The target is a CGCGG family rSAM-modified RiPP protein from Bacillales.

Target sequence: MHQDWSVDLEHNEYEYDKNLIIVDGIKAVEETAPGYYVNLVTASNFGNPDEYLTPLLIERFGKTIETKFIDQCGCGGYVLRVWKLK

Starting antibody Fv, numbered sequentially along each chain: VH: EVQLLESGGGLVQPGGSLRLSCAASGFTDDDYYDSWVRQAPGKGLEWVSSIISSGDYTYYADSVKGRFTISRDNSKNTLYLQMNSLRAEDTAVYYCARKIRLDRETDEDEIVWGQGTTVTVSS VL: QAVLTQPASLSASPGASASLTCTLRSGISIHKQNVYWYQQKPGSPPQYLLRYFSDSDKQQGSGVPSRFSGSKDASANAGILLISGLQSEDEADYYCMIVQRTSWVFGGGTKLTVL

In silico complex, binder last:
């Protein structure tokens, strides 16, 4: 279980496979310790993850998470912060 | 006002044991986790161990794994570090620190440090 | 190789600015790290100064003067603590920290001297 951490979902296979971003994003949230968050850094070519990833995370985890879109980092990726509540 | 106060430091021979305590007062109920951080004389800060507020997850630096055990007693608002098989390189001031998540929307955190307690491992 | 590298010492004049660097080793991007900063005066415990992730996601510790600020230098893969309007009480050791998976990782610290 990880404490406040980040996962790279923006380079290599992630540039070409939005479904892989979703699958690995869900896995990163599962591996995040309750009371902490993960920054999901997503590939820029798929746009803001609030449009495609956030709804799926909420569907999967419900009220056990809170999400916040942070910004586009200097690396070019979009940063979605997901707090694991429970 | 919030406060952390360490105790239990002292002089011990190599191979010996000590238990450090960190009493917490003035904190309100929020998400937090507690850490032990040590500082050898004239050296920098070194993270030792962390525990989340529930006690369900513990984390250790490689240098102390198998020798040190972090724990908490929430009925006493106290954090512990059980130190066994002590070595000369464990000589340091030991601080407890608490990271409190004040507001998730603004990601507002506070990190509170104790005063430190001194452990000296010497023959 | 150390995960975080800080220069051992830095000197600056009162009223000037000091820029303290915290360089993350290659292979780990500073853009993806919360960078925490602490001040420690002789004989005292560390005190939390601030956290910086980005200009839109940063936080000043309680009671920390606004002349302390965080930033990042992408080309150097480094976090930066800027102290403007230096005062004699700013003379201290400064540590950066990141959370690496399950571990807190501190830099070696920079001794700031105000002359």
């Amino acid at each position: 279980m990880h404490q406040d951490w980040s996962v790279d979902l923006e380079h290599n296979e992630y540039e070409y496979d939005k479904n892989l971003i979703i699958v690995d994003g869900i896995k990163a949230v599962e591996e995040t310790a309750p009371g902490y968050y993960v920054n999901l850094v997503t590939a820029s070519n798929f746009g803001n993850p609030d449009e495609y990833l956030t709804p799926l995370l909420i569907e999967r985890f419900g009220k056990t998470i809170e999400t916040k879109f942070i910004d586009q980092c200097g690396c070019g990726g979009y940063v979605l912060r997901v707090w694991k509540l429970k | 006002e919030v406060q952390l106060l360490e105790s239990g430091g002292g002089l011990v021979q190599p191979g010996g044991s000590l238990r450090l305590s960190c009493a917490a007062s003035g904190f309100t109920d929020d998400d937090y986790y507690d850490s032990w951080v040590r500082q050898a004389p004239g050296k920098g800060l070194e993270w030792v161990s962390s525990i989340i507020s529930s006690g369900d997850y513990t984390y250790y630096a490689d240098s102390v794994k198998g020798r040190f055990t972090i724990s908490r007693d929430n009925s006493k608002n106290t954090l512990y570090l059980q130190m066994n098989s002590l070595r000369a390189e464990d000589t340091a001031v030991y601080y407890c620190a608490r990271k409190i998540r004040l507001d998730r929307e603004t990601d507002e955190d506070e990190i509170v440090w104790g005063q430190g307690t001194t452990v000296t491992v010497s023959s | 190789q150390a995960v975080l590298t800080q220069p051992a010492s830095l000197s600056a004049s009162p009223g000037a600015s000091a820029s303290l660097t915290c360089t993350l080793r290659s292979g780990i991007s500073i853009h993806k790290q919360n960078v925490y900063w602490y001040q420690q005066k002789p004989g005292s415990p560390p005190q939390y100064l601030l956290r910086y992730f980005s200009d839109s996601d940063k936080q000043q510790g309680s009671g920390v003067p606004s002349r302390f600020s965080g930033s990042k230098d992408a080309s150097a893969n480094a976090g930066i603590l800027l102290i403007s309007g230096l005062q004699s009480e700013d003379e201290a050791d400064y540590y950066c920290m990141i959370v690496q998976r399950t571990s807190w990782v501190f830099g070696g610290g920079t001794k700031l001297t105000v002359l």

All structures and binding effects described here are computed, not measured.

The first round tests VH I52S, and predicted binding is reduced. Ile52, in CDR-H2, rests against target Tyr36, whereas the serine variant cannot be placed reliably on the target. A small polar side chain is probably a poor substitute for a hydrophobic one beside this ring.

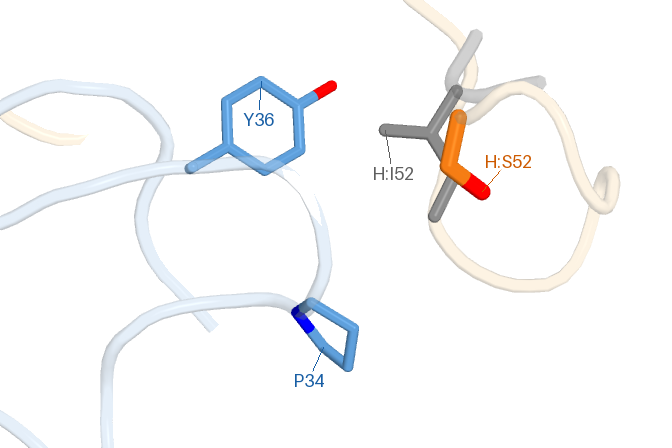
VH I52S near target Pro34 and Tyr36, with the old side chain gray, the new one orange and target residues blue. Only one of the repeated predictions is pictured each time, with dashes for its possible hydrogen bonds; the discussion ignores those that don't recur across predictions.

Combining VH S50T+R101L with VL F53I is strongly disfavored by the calculation. In the starting design, VH Ser50 grazes target Gln3, VH Arg101 forms a salt bridge with target Asp4 and a hydrogen bond to the Gly35 backbone, and VL Phe53 lies against target Val79. The variant has no dependable binding geometry. Losing the charge pair is a plausible cause, but the three effects cannot be separated.

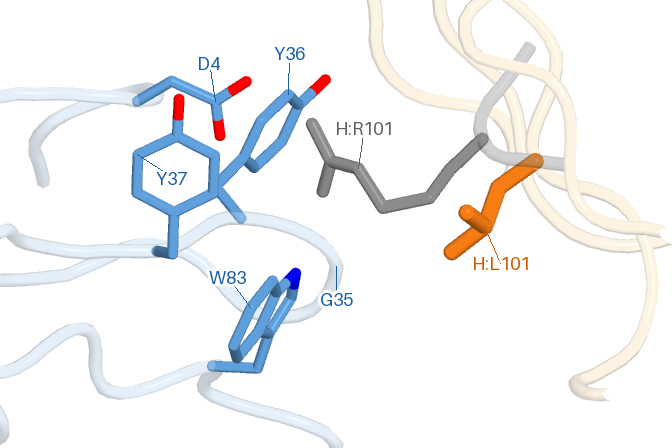
VH R101L laid onto the starting pose, with target Asp4, Gly35 and Trp83.

With VL K32L+Q100H+T102D, predicted binding is improved. In CDR-L1, Leu32 gives up lysine's salt bridges to target Asp8 and Glu10, but still packs against Asp8 and Val41 and keeps its backbone hydrogen bond to Ser6. In CDR-L3, Asp102 hydrogen-bonds to and rests on target His2, replacing threonine's backbone bond to target Gln3, while position 100 makes no lasting contact before or after. No single mutation can be credited, and all three enter the running best.

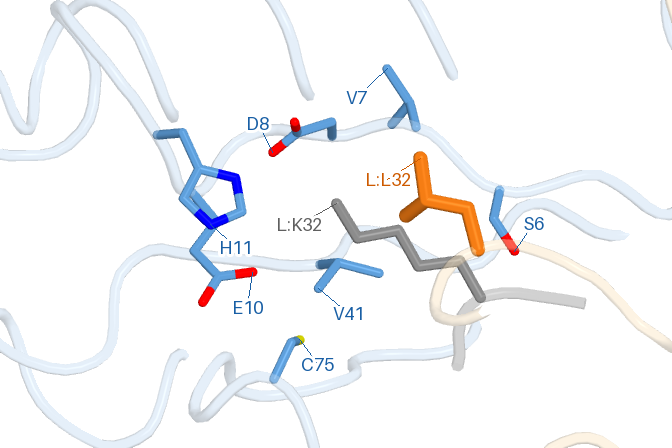
VL K32L among target Ser6, Asp8, Glu10 and Val41.

VL D57W is predicted to be neutral. This CDR-L2 position loses its salt bridge to target Arg81, but tryptophan stays against target Ile70, hydrogen-bonds to its backbone and also reaches Lys68. The gains and losses appear to cancel, and the aspartate is kept.

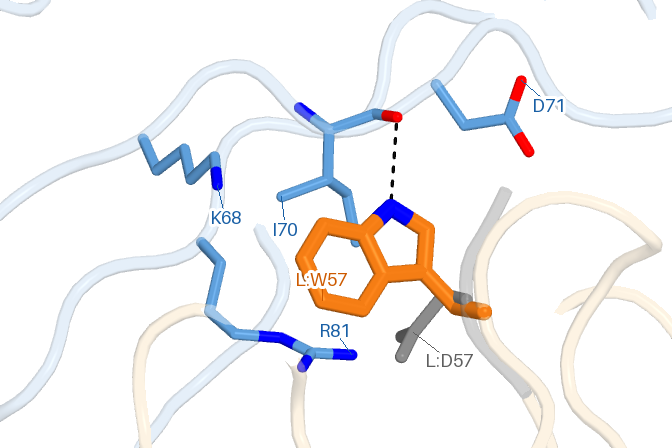
VL D57W beside target Lys68, Ile70 and Arg81.

The calculation disfavors VL D102H. Histidine gives up the aspartate's hydrogen bond and packing with target His2, leaving a backbone bond to target Gln3, and VH Tyr59 loses its bond to the backbone of target Met1. This suggests that a carboxylate is the better partner for the target's imidazole.

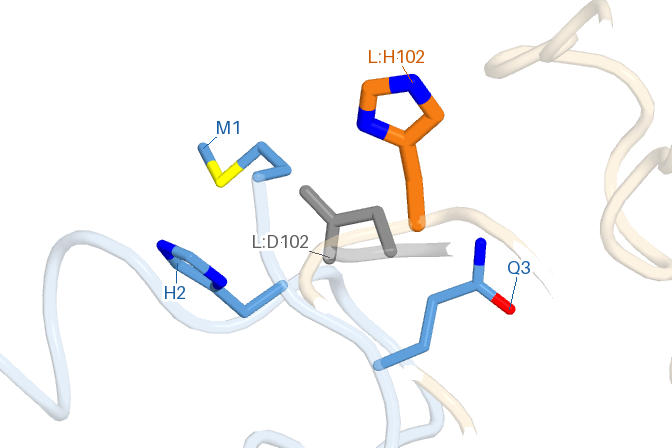
VL D102H with target Met1, His2 and Gln3.

VH Y32W+Y57M+R101S is predicted to be highly deleterious. Beforehand, VH Tyr32 only brushes target Tyr36, VH Tyr57 covers target Met1, and VH Arg101 pairs with target Asp4 while leaning on Trp83. No credible complex emerges for the variant. Removal of the arginine is again suspect, although again it is not isolated.

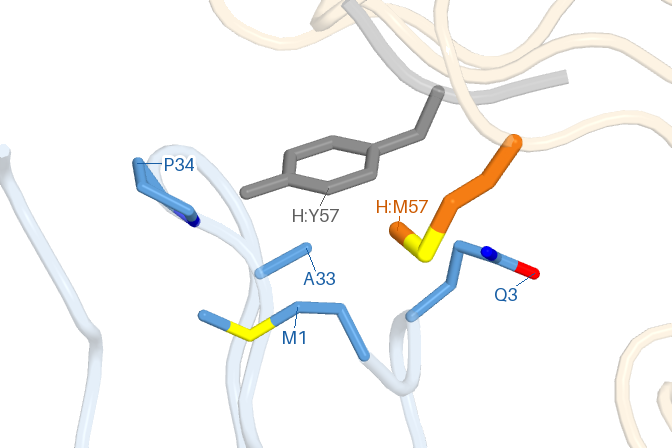
VH Y57M near target Met1, Ala33 and Pro34.

For VL L32A, predicted binding is reduced. The backbone hydrogen bond to target Ser6 survives, but leucine's packing against target Ser6, Asp8 and Val41 disappears. A methyl group seems too short to cover this patch.

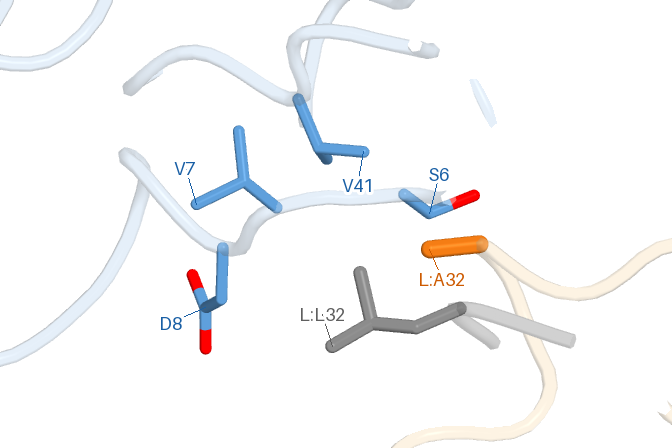
VL L32A facing target Ser6, Asp8 and Val41.

A round joining VH Y57H+D107H to VL L32F is disfavored by the calculation. VH His57 retains little of tyrosine's contact with target Met1, while VH His107 gains packing and a hydrogen bond with target Tyr37. VL Phe32 reproduces leucine's contacts. A looser hold on the target's N-terminus may be responsible, though the fault cannot be assigned to one mutation.

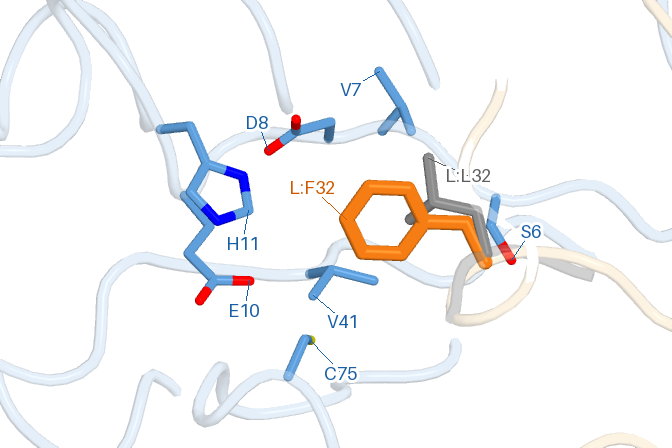
VL L32F among target Ser6, Asp8, Val41 and Cys75.

VH D107R sharply reduces predicted binding. In the running best, this CDR-H3 aspartate only skims target Arg81 and Trp83, yet the arginine variant yields no reliable pose. A long cationic side chain may crowd the site and repel the target's arginine.

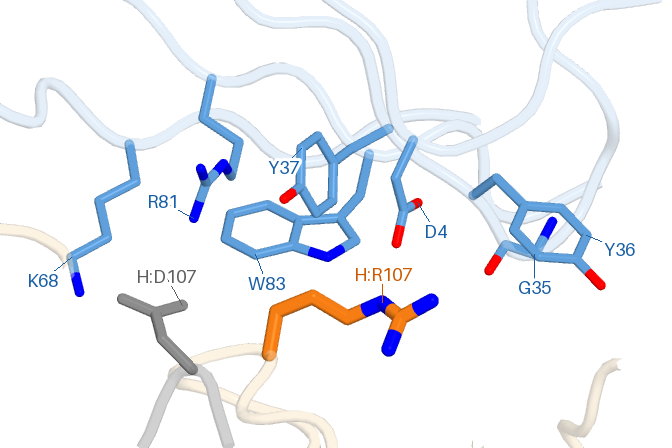
VH D107R laid onto the running best's pose, near target Tyr37, Arg81 and Trp83.

VL F53L, in CDR-L2, is strongly disfavored by the calculation. Phenylalanine sits against target Val79, whereas the leucine variant cannot be positioned with confidence. Hydrophobicity alone appears insufficient here, and reach or a flat side-chain group may matter.

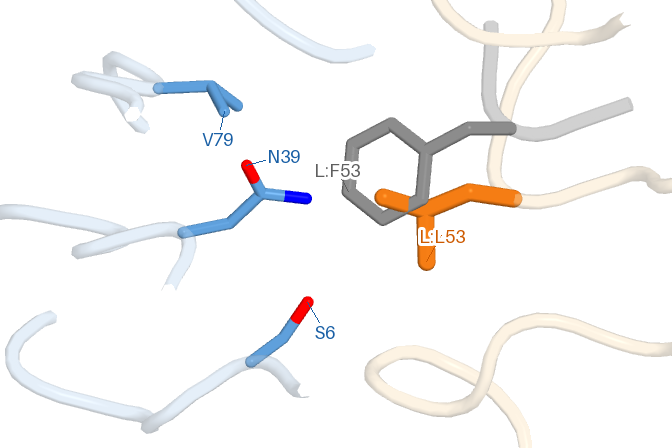
VL F53L with target Ser6, Asn39 and Val79.

The single mutation VH R101Y is predicted to be deleterious. Tyrosine at this CDR-H3 position packs against target Asp4, Tyr37 and Trp83, but offers Asp4 only a hydrogen bond where arginine forms a salt bridge. The wider packing apparently fails to repay the lost charge, consistent with both earlier combinations that remove this arginine.

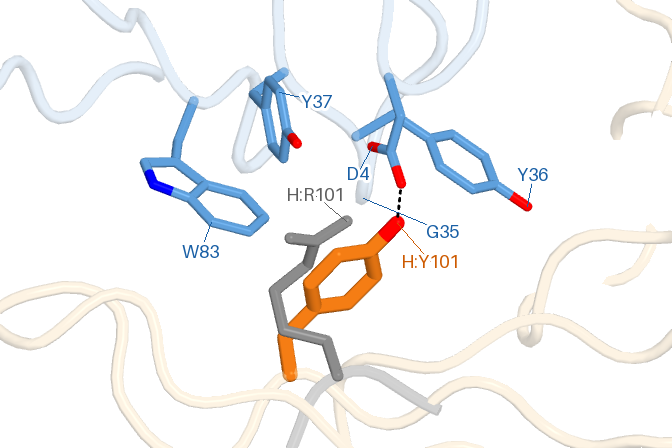
VH R101Y beside target Asp4, Tyr37 and Trp83.

VH K99N is favored by the calculation and joins the running best. Lys99, in CDR-H3, also forms a salt bridge with target Asp4, whereas asparagine has no persistent target contact. Elsewhere, VH Tyr33 lets go of target Gln3, but VH Ile52, Tyr57 and Tyr59 gain packing against target Gly35, Pro34 and Tyr36, respectively, and VH Asp109 no longer sits near the like charge of target Asp4. The benefit is therefore probably indirect.

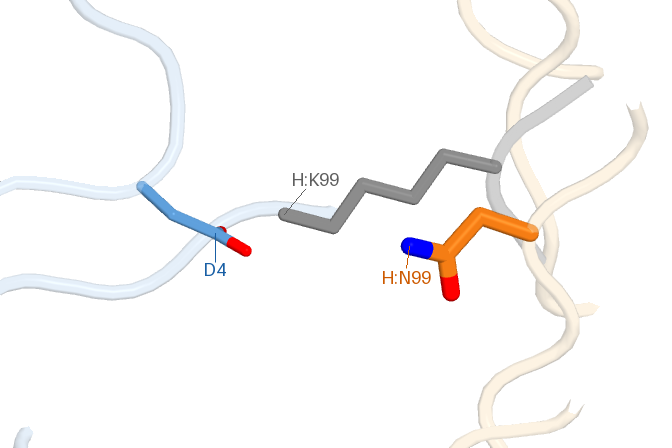
VH K99N near target Asp4.

Predicted binding is greatly reduced by VH R104L. This CDR-H3 arginine forms a salt bridge with target Glu66, bonds through its backbone to Trp83, and lies along Trp83 and Leu85. Leucine preserves only the packing against target Trp83, suggesting that both length and charge contribute.

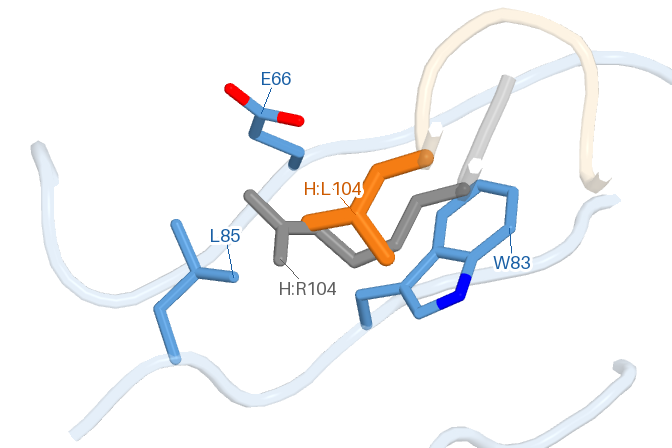
VH R104L with target Glu66, Trp83 and Leu85.

VH Y33F+R104Y+T106I is predicted to be severely deleterious. VH Phe33 keeps the contact with target Tyr36, and VH Ile106 loses only a marginal one with target Lys68. VH Tyr104 touches target Glu66 and Trp83 but lacks arginine's salt bridge and backbone bond. The preceding round makes position 104 the likeliest cause without excluding the others.

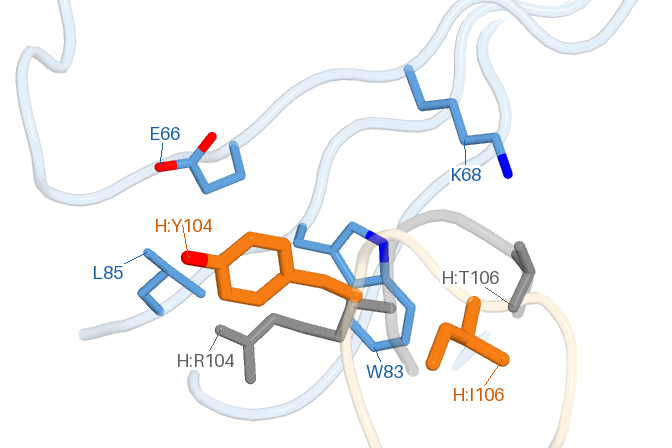
VH R104Y+T106I near target Glu66, Lys68, Trp83 and Leu85.

VL F53R is predicted to be beneficial and is carried into the running best. Arginine maintains the packing against target Val79 and adds a salt bridge to target Asp71, which also gains a hydrogen bond from VL Ser54. Unlike leucine, it seems able to supply both reach and a complementary charge, outweighing its proximity to target Arg81.

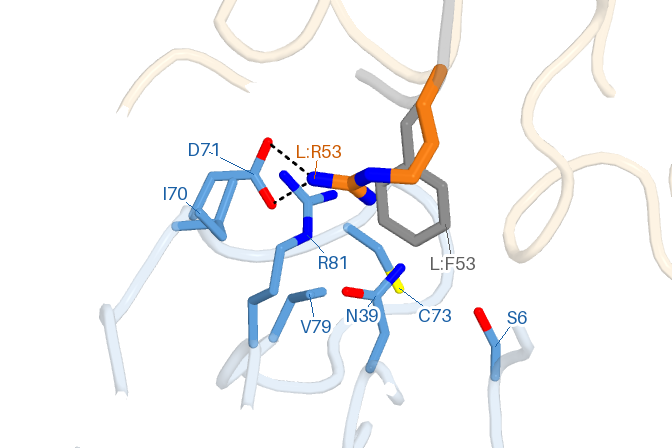
VL F53R among target Asp71, Val79 and Arg81.

With VL L32G, predicted binding is sharply reduced. Glycine retains the backbone hydrogen bond to target Ser6 but has nothing to set against Val41. As with alanine, the missing bulk is the probable cause, and added loop flexibility may compound it.

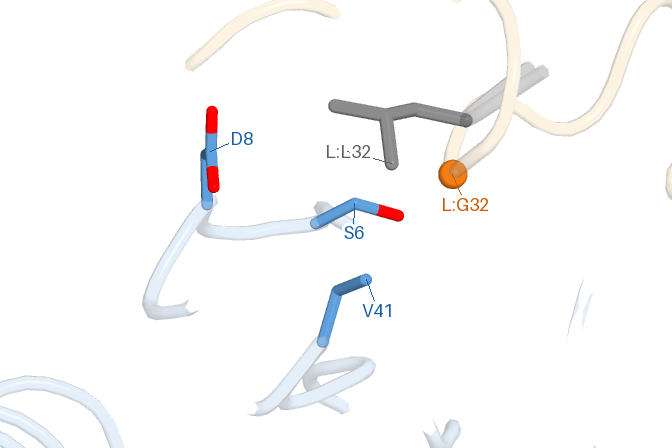
VL L32G facing target Ser6, Asp8 and Val41.

VL S54G leaves predicted binding essentially unchanged, and serine is retained. Both VL Ser54 and its CDR-L2 neighbor Ser56 lose their hydrogen bonds to target Asp71, with the latter packing against it instead. These bonds appear dispensable, perhaps because VL Arg53 already engages that carboxylate.

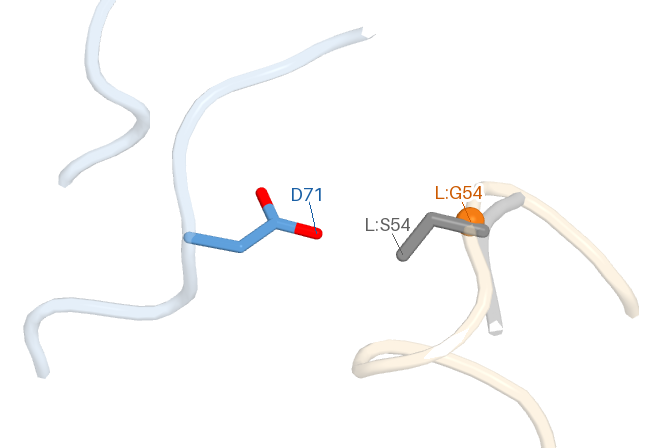
VL S54G beside target Asp71.

The calculation strongly disfavors VL D102S. In the running best, aspartate hydrogen-bonds to and rests on target His2 and also bonds with Gln3. Serine keeps only the bond from its own backbone to target Gln3. Together with the histidine result, this points to a specific role for the carboxylate.

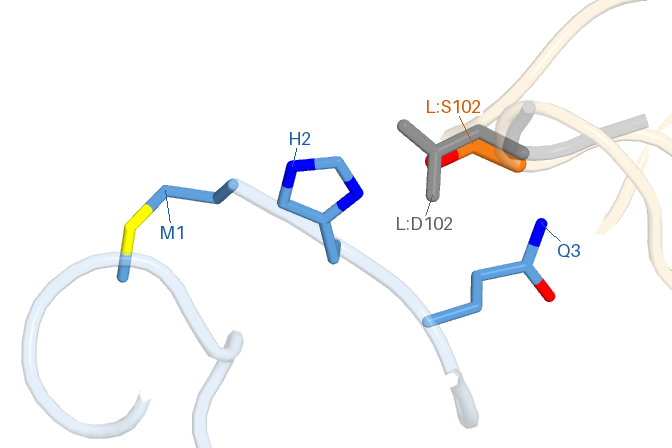
VL D102S with target Met1, His2 and Gln3.

The best design overall carries VH K99N and VL K32L+F53R+Q100H+T102D. Its predicted binding is greatly improved over the start, and its interface is modelled with confidence.

Final sequence: VH: EVQLLESGGGLVQPGGSLRLSCAASGFTDDDYYDSWVRQAPGKGLEWVSSIISSGDYTYYADSVKGRFTISRDNSKNTLYLQMNSLRAEDTAVYYCARNIRLDRETDEDEIVWGQGTTVTVSS VL: QAVLTQPASLSASPGASASLTCTLRSGISIHLQNVYWYQQKPGSPPQYLLRYRSDSDKQQGSGVPSRFSGSKDASANAGILLISGLQSEDEADYYCMIVHRDSWVFGGGTKLTVL

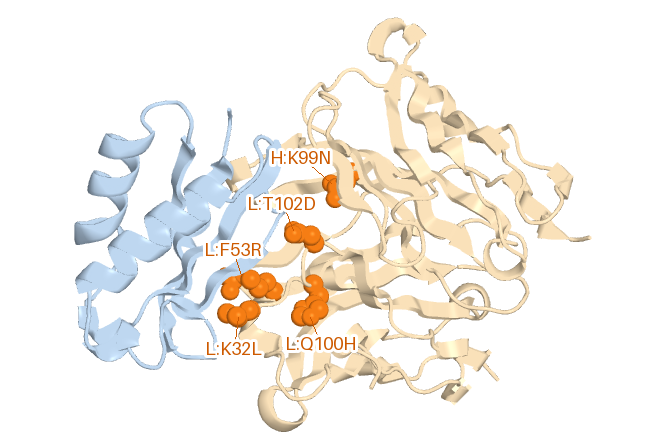
The final complex, with the target pale blue, the binder pale orange and side chains that differ from the start as orange spheres.

Against this target, the predictions favor well-placed charges supported by packing. In CDR-H3, they favor arginine at VH 101, paired with target Asp4, and at VH 104, along target Trp83 and Leu85, although the latter's salt bridge to Glu66 is absent from the final model. In VL, they favor leucine at 32 against target Val41, arginine at 53 spanning target Val79 and Asp71, and aspartate at 102 beside target His2 and Gln3. Hydrophobic and aromatic side chains at VH 33, 52, 57 and 59 cover the target's N-terminus and the surface around Tyr36, though only position 52 is tested alone.

The calculations disfavor shrinking VL 32 or VH 52, placing leucine at VL 53, bringing arginine to VH 107 near target Arg81, and replacing VH Arg101, VH Arg104 or VL Asp102. Not every salt bridge is needed, however: that of VL Asp57 can be traded for other contacts at no predicted cost, and at VH 99 a neutral asparagine is favored over a charge-paired lysine.